# Side-chain variants of a nanobody against Peptidase S16

This site on Peptidase S16 from Alphaproteobacteria mixes nonpolar side chains with charged and polar groups, spread over helices, strands and loops. A binder has to fit that uneven surface while compensating for the water it strips from each polar group it covers.

Target sequence: MTTSPVVAADTLSPTIPVFPLSGALLLPRGELPLHIFEQRYRDMVRDSASAHGLIGMIQPTEPEWTSERPDLYRIGCVGRVSGLRETDDGRYYLTLIGLCRYSVVEELPMAHGYREVVANYEHFLSDLDPPPPSGANREELLAALRNYLDARELETDWTQIGGVDEETLINALAMMCPFDPREKQALLEAPSLAERSEALIALFKMGGMIASGDGPSLLQ

Starting nanobody (VHH) sequence: EVQLVESGGGVVQPGRSLRLSCAASGFTFSEHSMHWVRQAPGKGLEWIGNIWQLSIAKYNPSLKSLVTISRDDSTNTLYLQMNSLRAEDTAIYYCAREPLFYGFFIGVFDYWGKGTLVTVSS

Modelled complex:
């Protein structure tokens, strides 16, 4: 995992386009790779890349297929577009680099086929700085992770994981594991890295659900 | 341009080990789940396993004890370690890229290598 430089607050736009996606989580300094194929979101990426380069990730409160414009959770995370590549048929691949969480102040009238919000970063500005050592119980987290992976018949290189820094490990697990949207939202909203770690531990201990290959594209 | 190039195949005696490599270019390798798939002569495709961030991997249960998948994001290289090879492991071995996703497993591949042939024979 990579570390990102400190980002100044003045790079945050008060108005951002949002990408409502159930089960997708972005956290500060996290990397969220995206494949953009729907026209409205291709337009969003093009417009953002030509302007501030920001996209707000946020979950809808109901799955995307249940309505054309589902209500949004109140807290999301803004990311900077990185590694933008357009395919021959006009789709995009990109990575969002998480900068700062935000709360939605209001949703703007639709002008461009994709949603936009007024974002308030005030309560989350500490996200712009790498956190101090949290005191999270790393041993307990890794033990819970081992049991979770074993139950799902997943394996990993435990020596390599032992070398991953605390923020990267906790946030990568929060982002990549297939927790349900409410659980993802609780991880996003955790007030500290230590509290996110404790939530992960609880989720790993409760998670007897076996990861399935039969639901991959539901998120798009 | 996305490219996946497998290497390390060849003729090997039964009971021996072999490590295959897949060199990736044209995309951000560390962001993708990567897979190994094989095809024995006259047979269909058989999924071997995959690996993504934090080296978390899943394996075909029938091959789990025989293979190990690893990745080196600093060199954009995917590996398949195969042990105790048998004649039935003779196949063309492919690496494949999973498109970007939200979750551990999607099971869909958008780019494939051309494959490397492994022949297990005395």
């Amino acid at each position: 995992m990579t570390t990102s430089p400190v980002v100044a607050a003045d790079t945050l736009s008060p108005t951002i386009p949002v990408f409502p996606l159930s089960g997708a989580l972005l956290l500060p300094r996290g990397e969220l790779p995206l494949h953009i194929f729907e026209q409205r979101y291709r337009d969003m990426v093009r417009d953002s890349a030509s302007a501030h380069g920001l996209i707000g990730m946020i979950q809808p409160t109901e799955p995307e297929w249940t309505s054309e414009r589902p209500d949004l959770y109140r807290i999301g995370c803004v990311g900077r577009v990185s590694g933008l590549r357009e395919t021959d048929d006009g789709r995009y691949y990109l990575t969002l680099i998480g900068l700062c969480r935000y709360s939605v102040v209001e949703e703007l009238p639709m002008a461009h086929g994709y949603r936009e919000v007024v974002a308030n970063y005030e309560h989350f500005l500490s996200d712009l700085d790498p956190p101090p050592p949290s005191g999270a119980n790393r041993e307990e987290l890794l033990a819970a992770l081992r049991n979770y992976l074993d139950a799902r018949e997943l394996e990993t290189d435990w020596t390599q994981i032992g070398g991953v820094d605390e923020e990267t490990l906790i946030n990568a697990l929060a982002m990549m594991c297939p927790f349900d949207p409410r659980e993802k939202q609780a991880l996003l909203e955790a007030p500290s890295l230590a509290e996110r770690s404790e939530a992960l531990i609880a989720l790993f201990k409760m998670g007897g659900m076996i990861a399935s290959g039969d639901g991959p594209s539901l998120l798009q | 341009e996305v490219q996946l190039v497998e290497s390390g195949g060849g003729v090997v005696q039964p009971g021996r080990s072999l490590r295959l490599s897949c060199a990736a270019s044209g995309f951000t390798f560390s962001e993708h789940s990567m897979h190994w798939v094989r095809q024995a002569p006259g047979k269909g495709l058989e999924w071997i396993g995959n690996i993504w961030q934090l080296s978390i991997a899943k394996y075909n249960p029938s091959l789990k004890s025989l293979v190990t998948i690893s990745r080196d994001d600093s060199t954009n290289t995917l590996y398949l370690q195969m042990n105790s090879l048998r004649a039935e492991d003779t196949a063309i071995y492919y690496c494949a890229r999973e498109p970007l996703f939200y979750g551990f497993f999607i099971g869909v591949f958008d780019y494939w290598g051309k494959g490397t042939l492994v022949t297990v024979s005395s």

All structures and binding outcomes here are computed, and none has been measured in an experiment. Residues are numbered sequentially along each chain, without an antibody numbering scheme.

## Round 1: L to I at position 54

The binder's L54, in CDR2, rests against target I161, L173 and M176 and makes a backbone hydrogen bond to T156. Taken alone, the isoleucine variant is predicted to bind less tightly than the starting design.

The variant has no reliably modelled placement on the target. Since the mutation preserves size and hydrophobicity, the likely difficulty is shape: isoleucine branches closer to the backbone. Leucine stays.

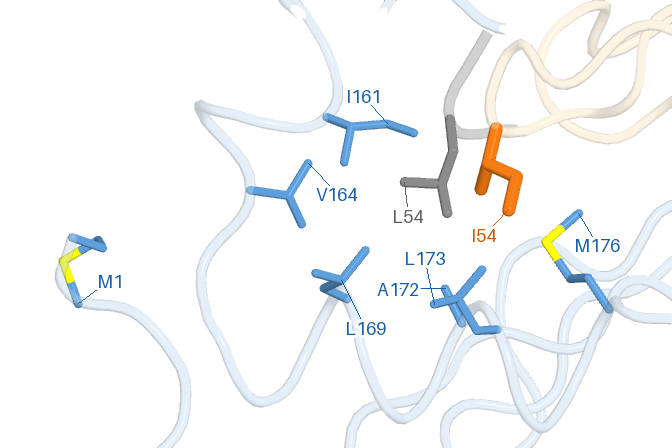
L to I at position 54, with the old side chain in gray, the new one in orange, and target residues including I161, L173 and M176 in blue. Only one of the repeated predictions is pictured each time, with dashes for its possible hydrogen bonds; some don't hold up in repeat predictions, and the text doesn't count them.

## Round 2: Q to W at position 53

The neighbouring CDR2 residue, Q53, touches target M176. With tryptophan installed, the nanobody is expected to be an inferior binder.

Its bound position is uncertain. Aromatic rings often pair well with methionine, but the indole may need more room than this spot offers. Glutamine is retained.

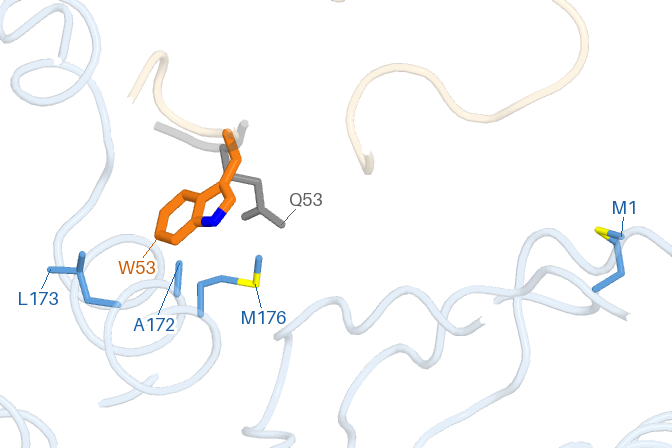
Q to W at position 53, with target A172, L173 and M176.

## Round 3: Y to F at position 102

In CDR3, Y102 lies against target L21 and L34. The modelled interface after mutation to phenylalanine is plausibly less stable.

No dependable complex emerges. The only group removed is the hydroxyl, which suggests that it matters, although the starting contacts show no hydrogen-bond partner for it. Tyrosine stays.

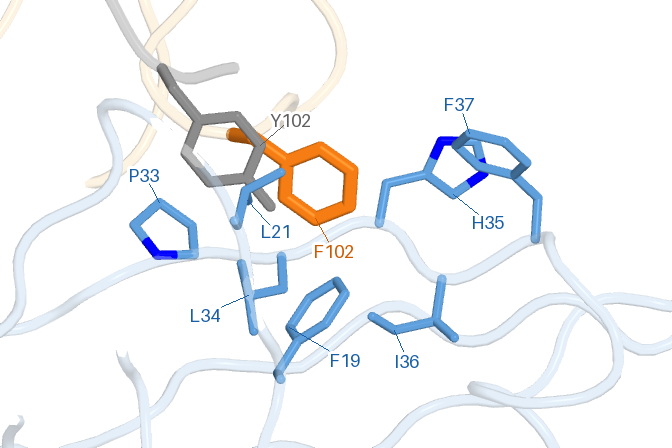
Y to F at position 102, with target residues including F19, L21, L34 and F37.

## Round 4: L to W at position 100

The binder's L100, also in CDR3, meets P33 and L34 on a target strand. The computed verdict on tryptophan is a loss.

The new contacts cannot be assigned with confidence. A broad, rigid ring may fit the strand less well than the smaller leucine does. The starting design remains the best design so far.

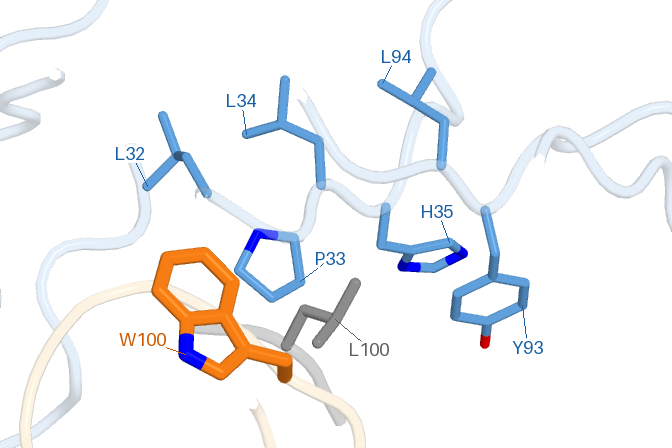
L to W at position 100, with target residues including P33, L34, H35 and Y93.

## Round 5: E to V at position 31

The binder's E31, in CDR1, touches target P33 and T95 and hydrogen-bonds to the latter. It also sits near a target glutamate that happens to share its number. Predicted binding strength for the valine variant is higher than for the best design so far.

V31 nestles against target E31 and P33, and the binder's T28 now supplies a hydrogen bond to target T95. The gain probably comes from relieving repulsion between two carboxylates while keeping a nonpolar contact with the proline. V31 is carried forward.

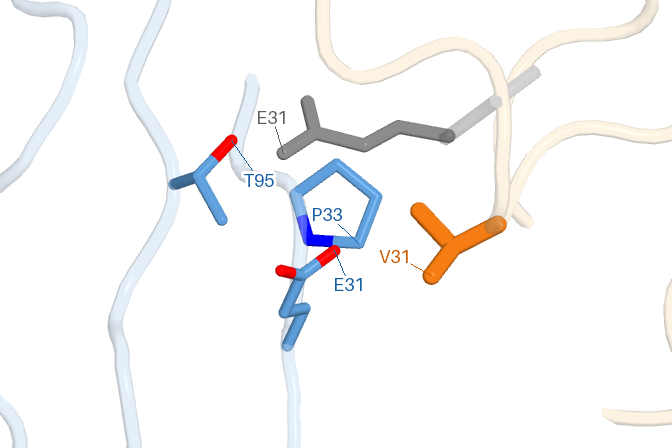
E to V at binder position 31, with target E31, P33 and T95.

## Round 6: I to R at position 56

I56 in CDR2 contacts two target leucines, L149 and L154. The arginine variant is predicted to bind far less tightly than the best design so far.

It cannot be placed on the target with confidence. The leucines offer nothing to offset the cost of burying a charge, and the long side chain probably also loses isoleucine's fit. The mutation is dropped.

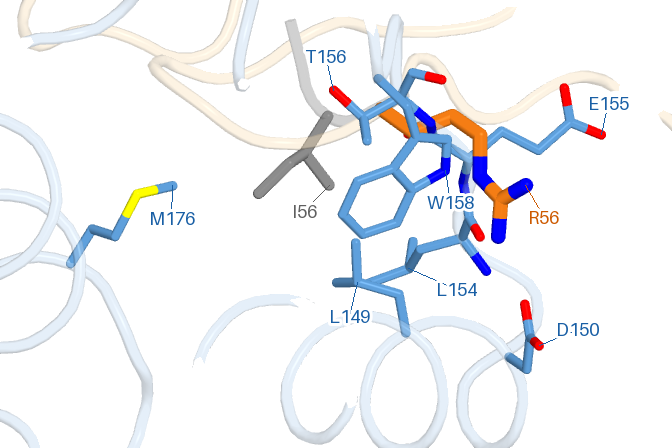
I to R at position 56, with the variant laid onto the earlier design's pose near target L149, L154 and M176.

## Round 7: Y to F at position 102, alongside V31

In the design carrying V31, the binder's Y102 touches target L21 and A24. With phenylalanine installed, the nanobody is again expected to be a poorer binder.

This time the ring is located, against target F19, L21 and F37. These are suitable neighbours for phenylalanine, so the contacts do not explain the loss. Its recurrence in a second background does point to a role for the hydroxyl, and tyrosine is kept.

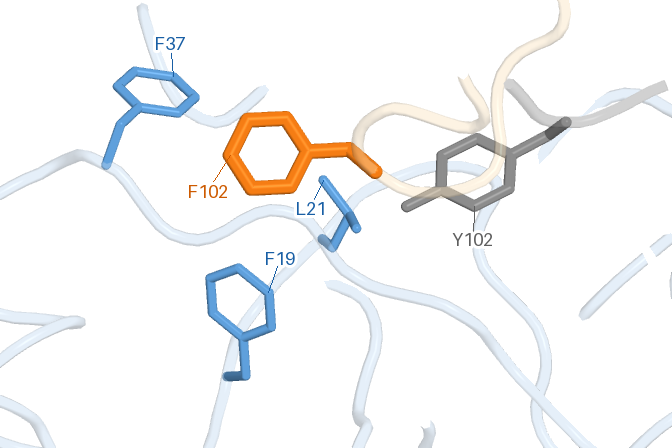
Y to F at position 102, with the old binder laid onto the new pose beside target F19, L21 and F37.

## Round 8: I to V at position 56

Valine shortens the binder's I56, which lies against target L149 and L154, by one carbon. The interface after this mutation is predicted to be much less stable.

No trustworthy binding geometry results. Valine keeps the branching and nonpolar character, so the missing carbon may be needed to reach the target leucines. Isoleucine stays.

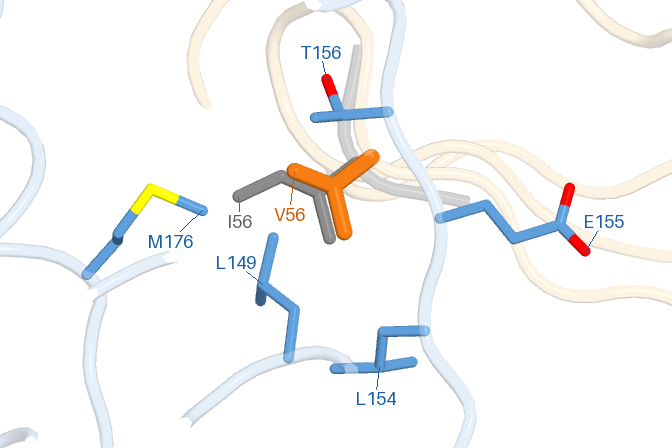
I to V at position 56, with the variant superimposed on the earlier design's pose near target L149, L154 and M176.

## Round 9: I to L at position 56

Leucine matches the volume of the binder's I56 but moves the branch in the side chain facing target L149 and L154. The computed verdict is a large loss.

The bound arrangement is again unresolved. Together, the arginine, valine and leucine results suggest that this patch selects for both the length and the branching of isoleucine, which is retained.

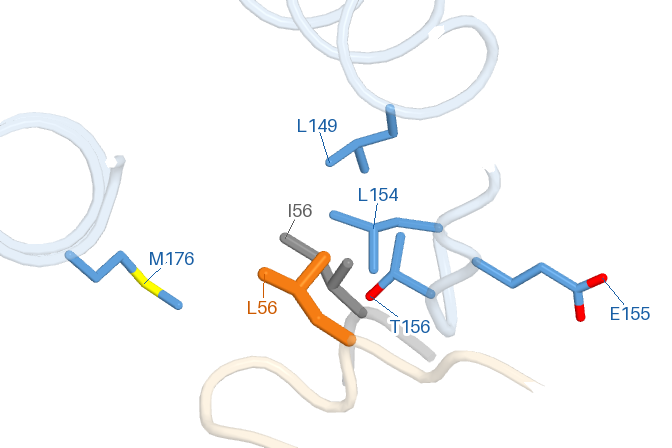
I to L at position 56, with target residues including L149, L154 and M176.

## Round 10: A to D at position 57

A57 in CDR2 pairs with target E155 through a hydrogen bond between their backbones. Predicted binding strength for the aspartate variant is far lower than for the best design so far.

Its contacts are too uncertain to describe. A carboxylate near target E155 would plausibly be repelled, disturbing the backbone pairing. Alanine stays.

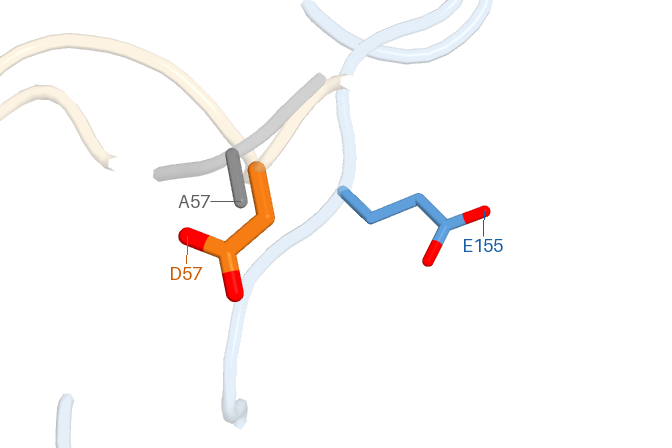
A to D at position 57, with the variant laid onto the earlier design's pose beside target E155.

## Round 11: V to E at position 108

V108 in CDR3 makes no persistent contact with the target. On its own, the mutation to glutamate is predicted to tighten binding relative to the best design so far.

E108 has no consistent target partner either, so direct contacts do not account for the gain. An effect on the loop's conformation is one possibility. E108 is carried forward with V31.

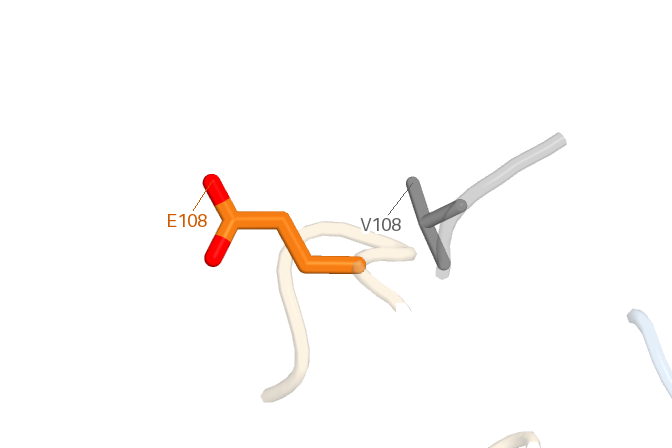
V to E at position 108, with no target residue close enough to be drawn.

## Round 12: S to P at position 55

S55 in CDR2 hydrogen-bonds to target Q160 and makes a backbone hydrogen bond to target T156. With proline installed, the nanobody is expected to be a weaker binder.

P55 keeps the T156 bond but merely touches Q160, and the binder shifts on the target. Its L54 loses the bond to target T156 and the contact with I161 while gaining A172, and its Y102 picks up target L32. Proline's rigid ring and lack of a hydroxyl probably unsettle the local hydrogen bonding. Serine is retained.

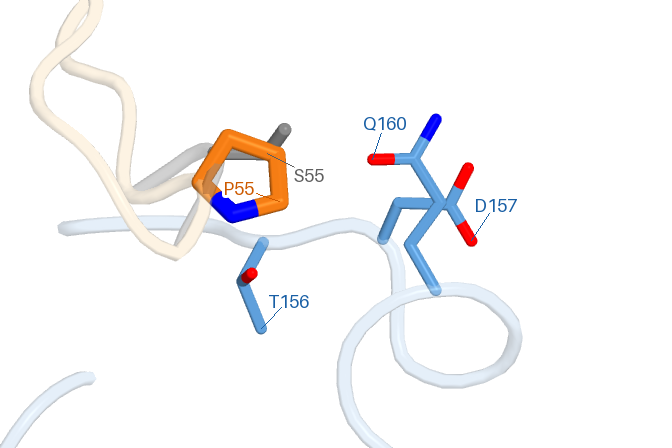
S to P at position 55, with target T156, D157 and Q160.

## Round 13: H to F at position 32

H32 in CDR1 leans on target P33. The modelled interface after mutation to phenylalanine is much more stable.

F32 touches the same proline, and the contact changes appear elsewhere. The binder's L100 gains a backbone hydrogen bond to target H35, its framework K64 reaches target E155, and its L54 exchanges target I161 for A172. A less polar ring may sit better on the proline and help seat the other loops. F32 is carried forward.

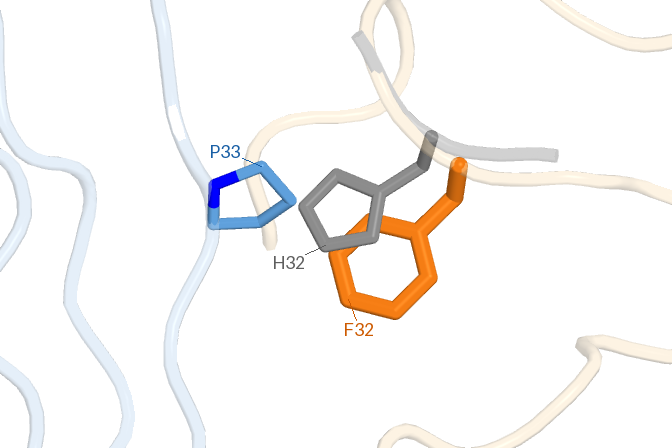
H to F at position 32, with target P33.

## Round 14: Y to H at position 102

The binder's Y102 now contacts target F19, L21, F37 and E38, hydrogen-bonds to E38, and pairs backbone to backbone with target H35. The histidine variant is predicted to bind far less tightly than the best design so far.

H102 retains only target L21. Nearby in CDR3, L100 loses its bond to target H35, while F101 and F104 part from target F37 and L21, respectively. Histidine is probably too small and polar to hold the loop here. Given the phenylalanine results, the position appears to need both tyrosine's ring and its hydroxyl, and Y102 stays.

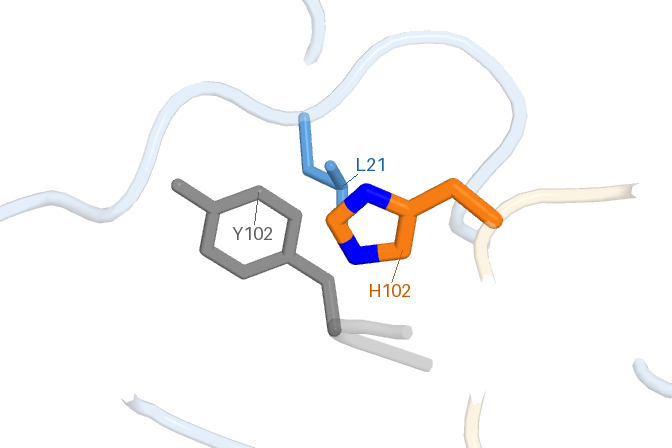
Y to H at position 102, with the old binder laid onto the new pose beside target L21.

## The design with V31, F32 and E108

The highest-ranked design combines E to V at position 31, H to F at position 32 and V to E at position 108. Its interface is confidently modelled, and its predicted binding is far better than that of the start.

Final sequence: EVQLVESGGGVVQPGRSLRLSCAASGFTFSVFSMHWVRQAPGKGLEWIGNIWQLSIAKYNPSLKSLVTISRDDSTNTLYLQMNSLRAEDTAIYYCAREPLFYGFFIGEFDYWGKGTLVTVSS

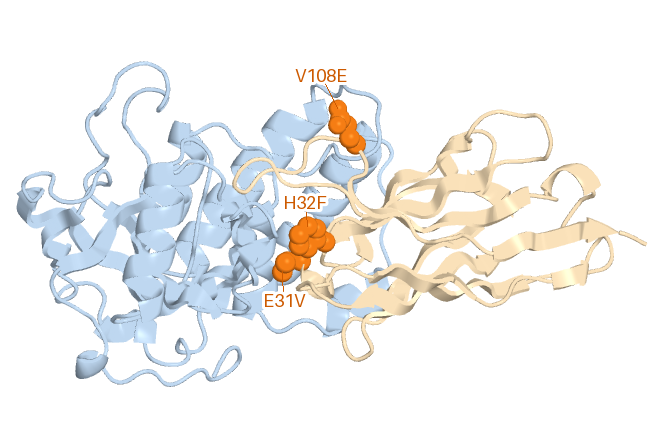
The whole final complex, with the target in pale blue, the binder in pale orange and the side chains that differ from the start as orange spheres.

## What this target wants from a binder

In CDR2, the predictions favor precisely shaped aliphatic side chains: L54 against target L173 and M176, and I56 against target L149 and L154. Small neighbours provide the hydrogen bonds, S55 to target T156 and Q160, and A57 to the backbone of target E155.

In CDR1, they favor an uncharged V31 and an aromatic F32 around target P33. In CDR3, they favor L100 along the target strand from P33 to H35, and tyrosine at 102, which combines nonpolar packing with a hydrogen bond to target E38. Glutamate is preferred to valine at binder position 108, for reasons the contacts leave open.

The predictions argue against acidic residues near target E31 or E155, tryptophan at binder positions 53 or 100, proline at 55 and arginine at 56. They also disfavor the seemingly conservative swaps tried at 54, 56 and 102, where similar chemistry is not enough to preserve the modelled interface.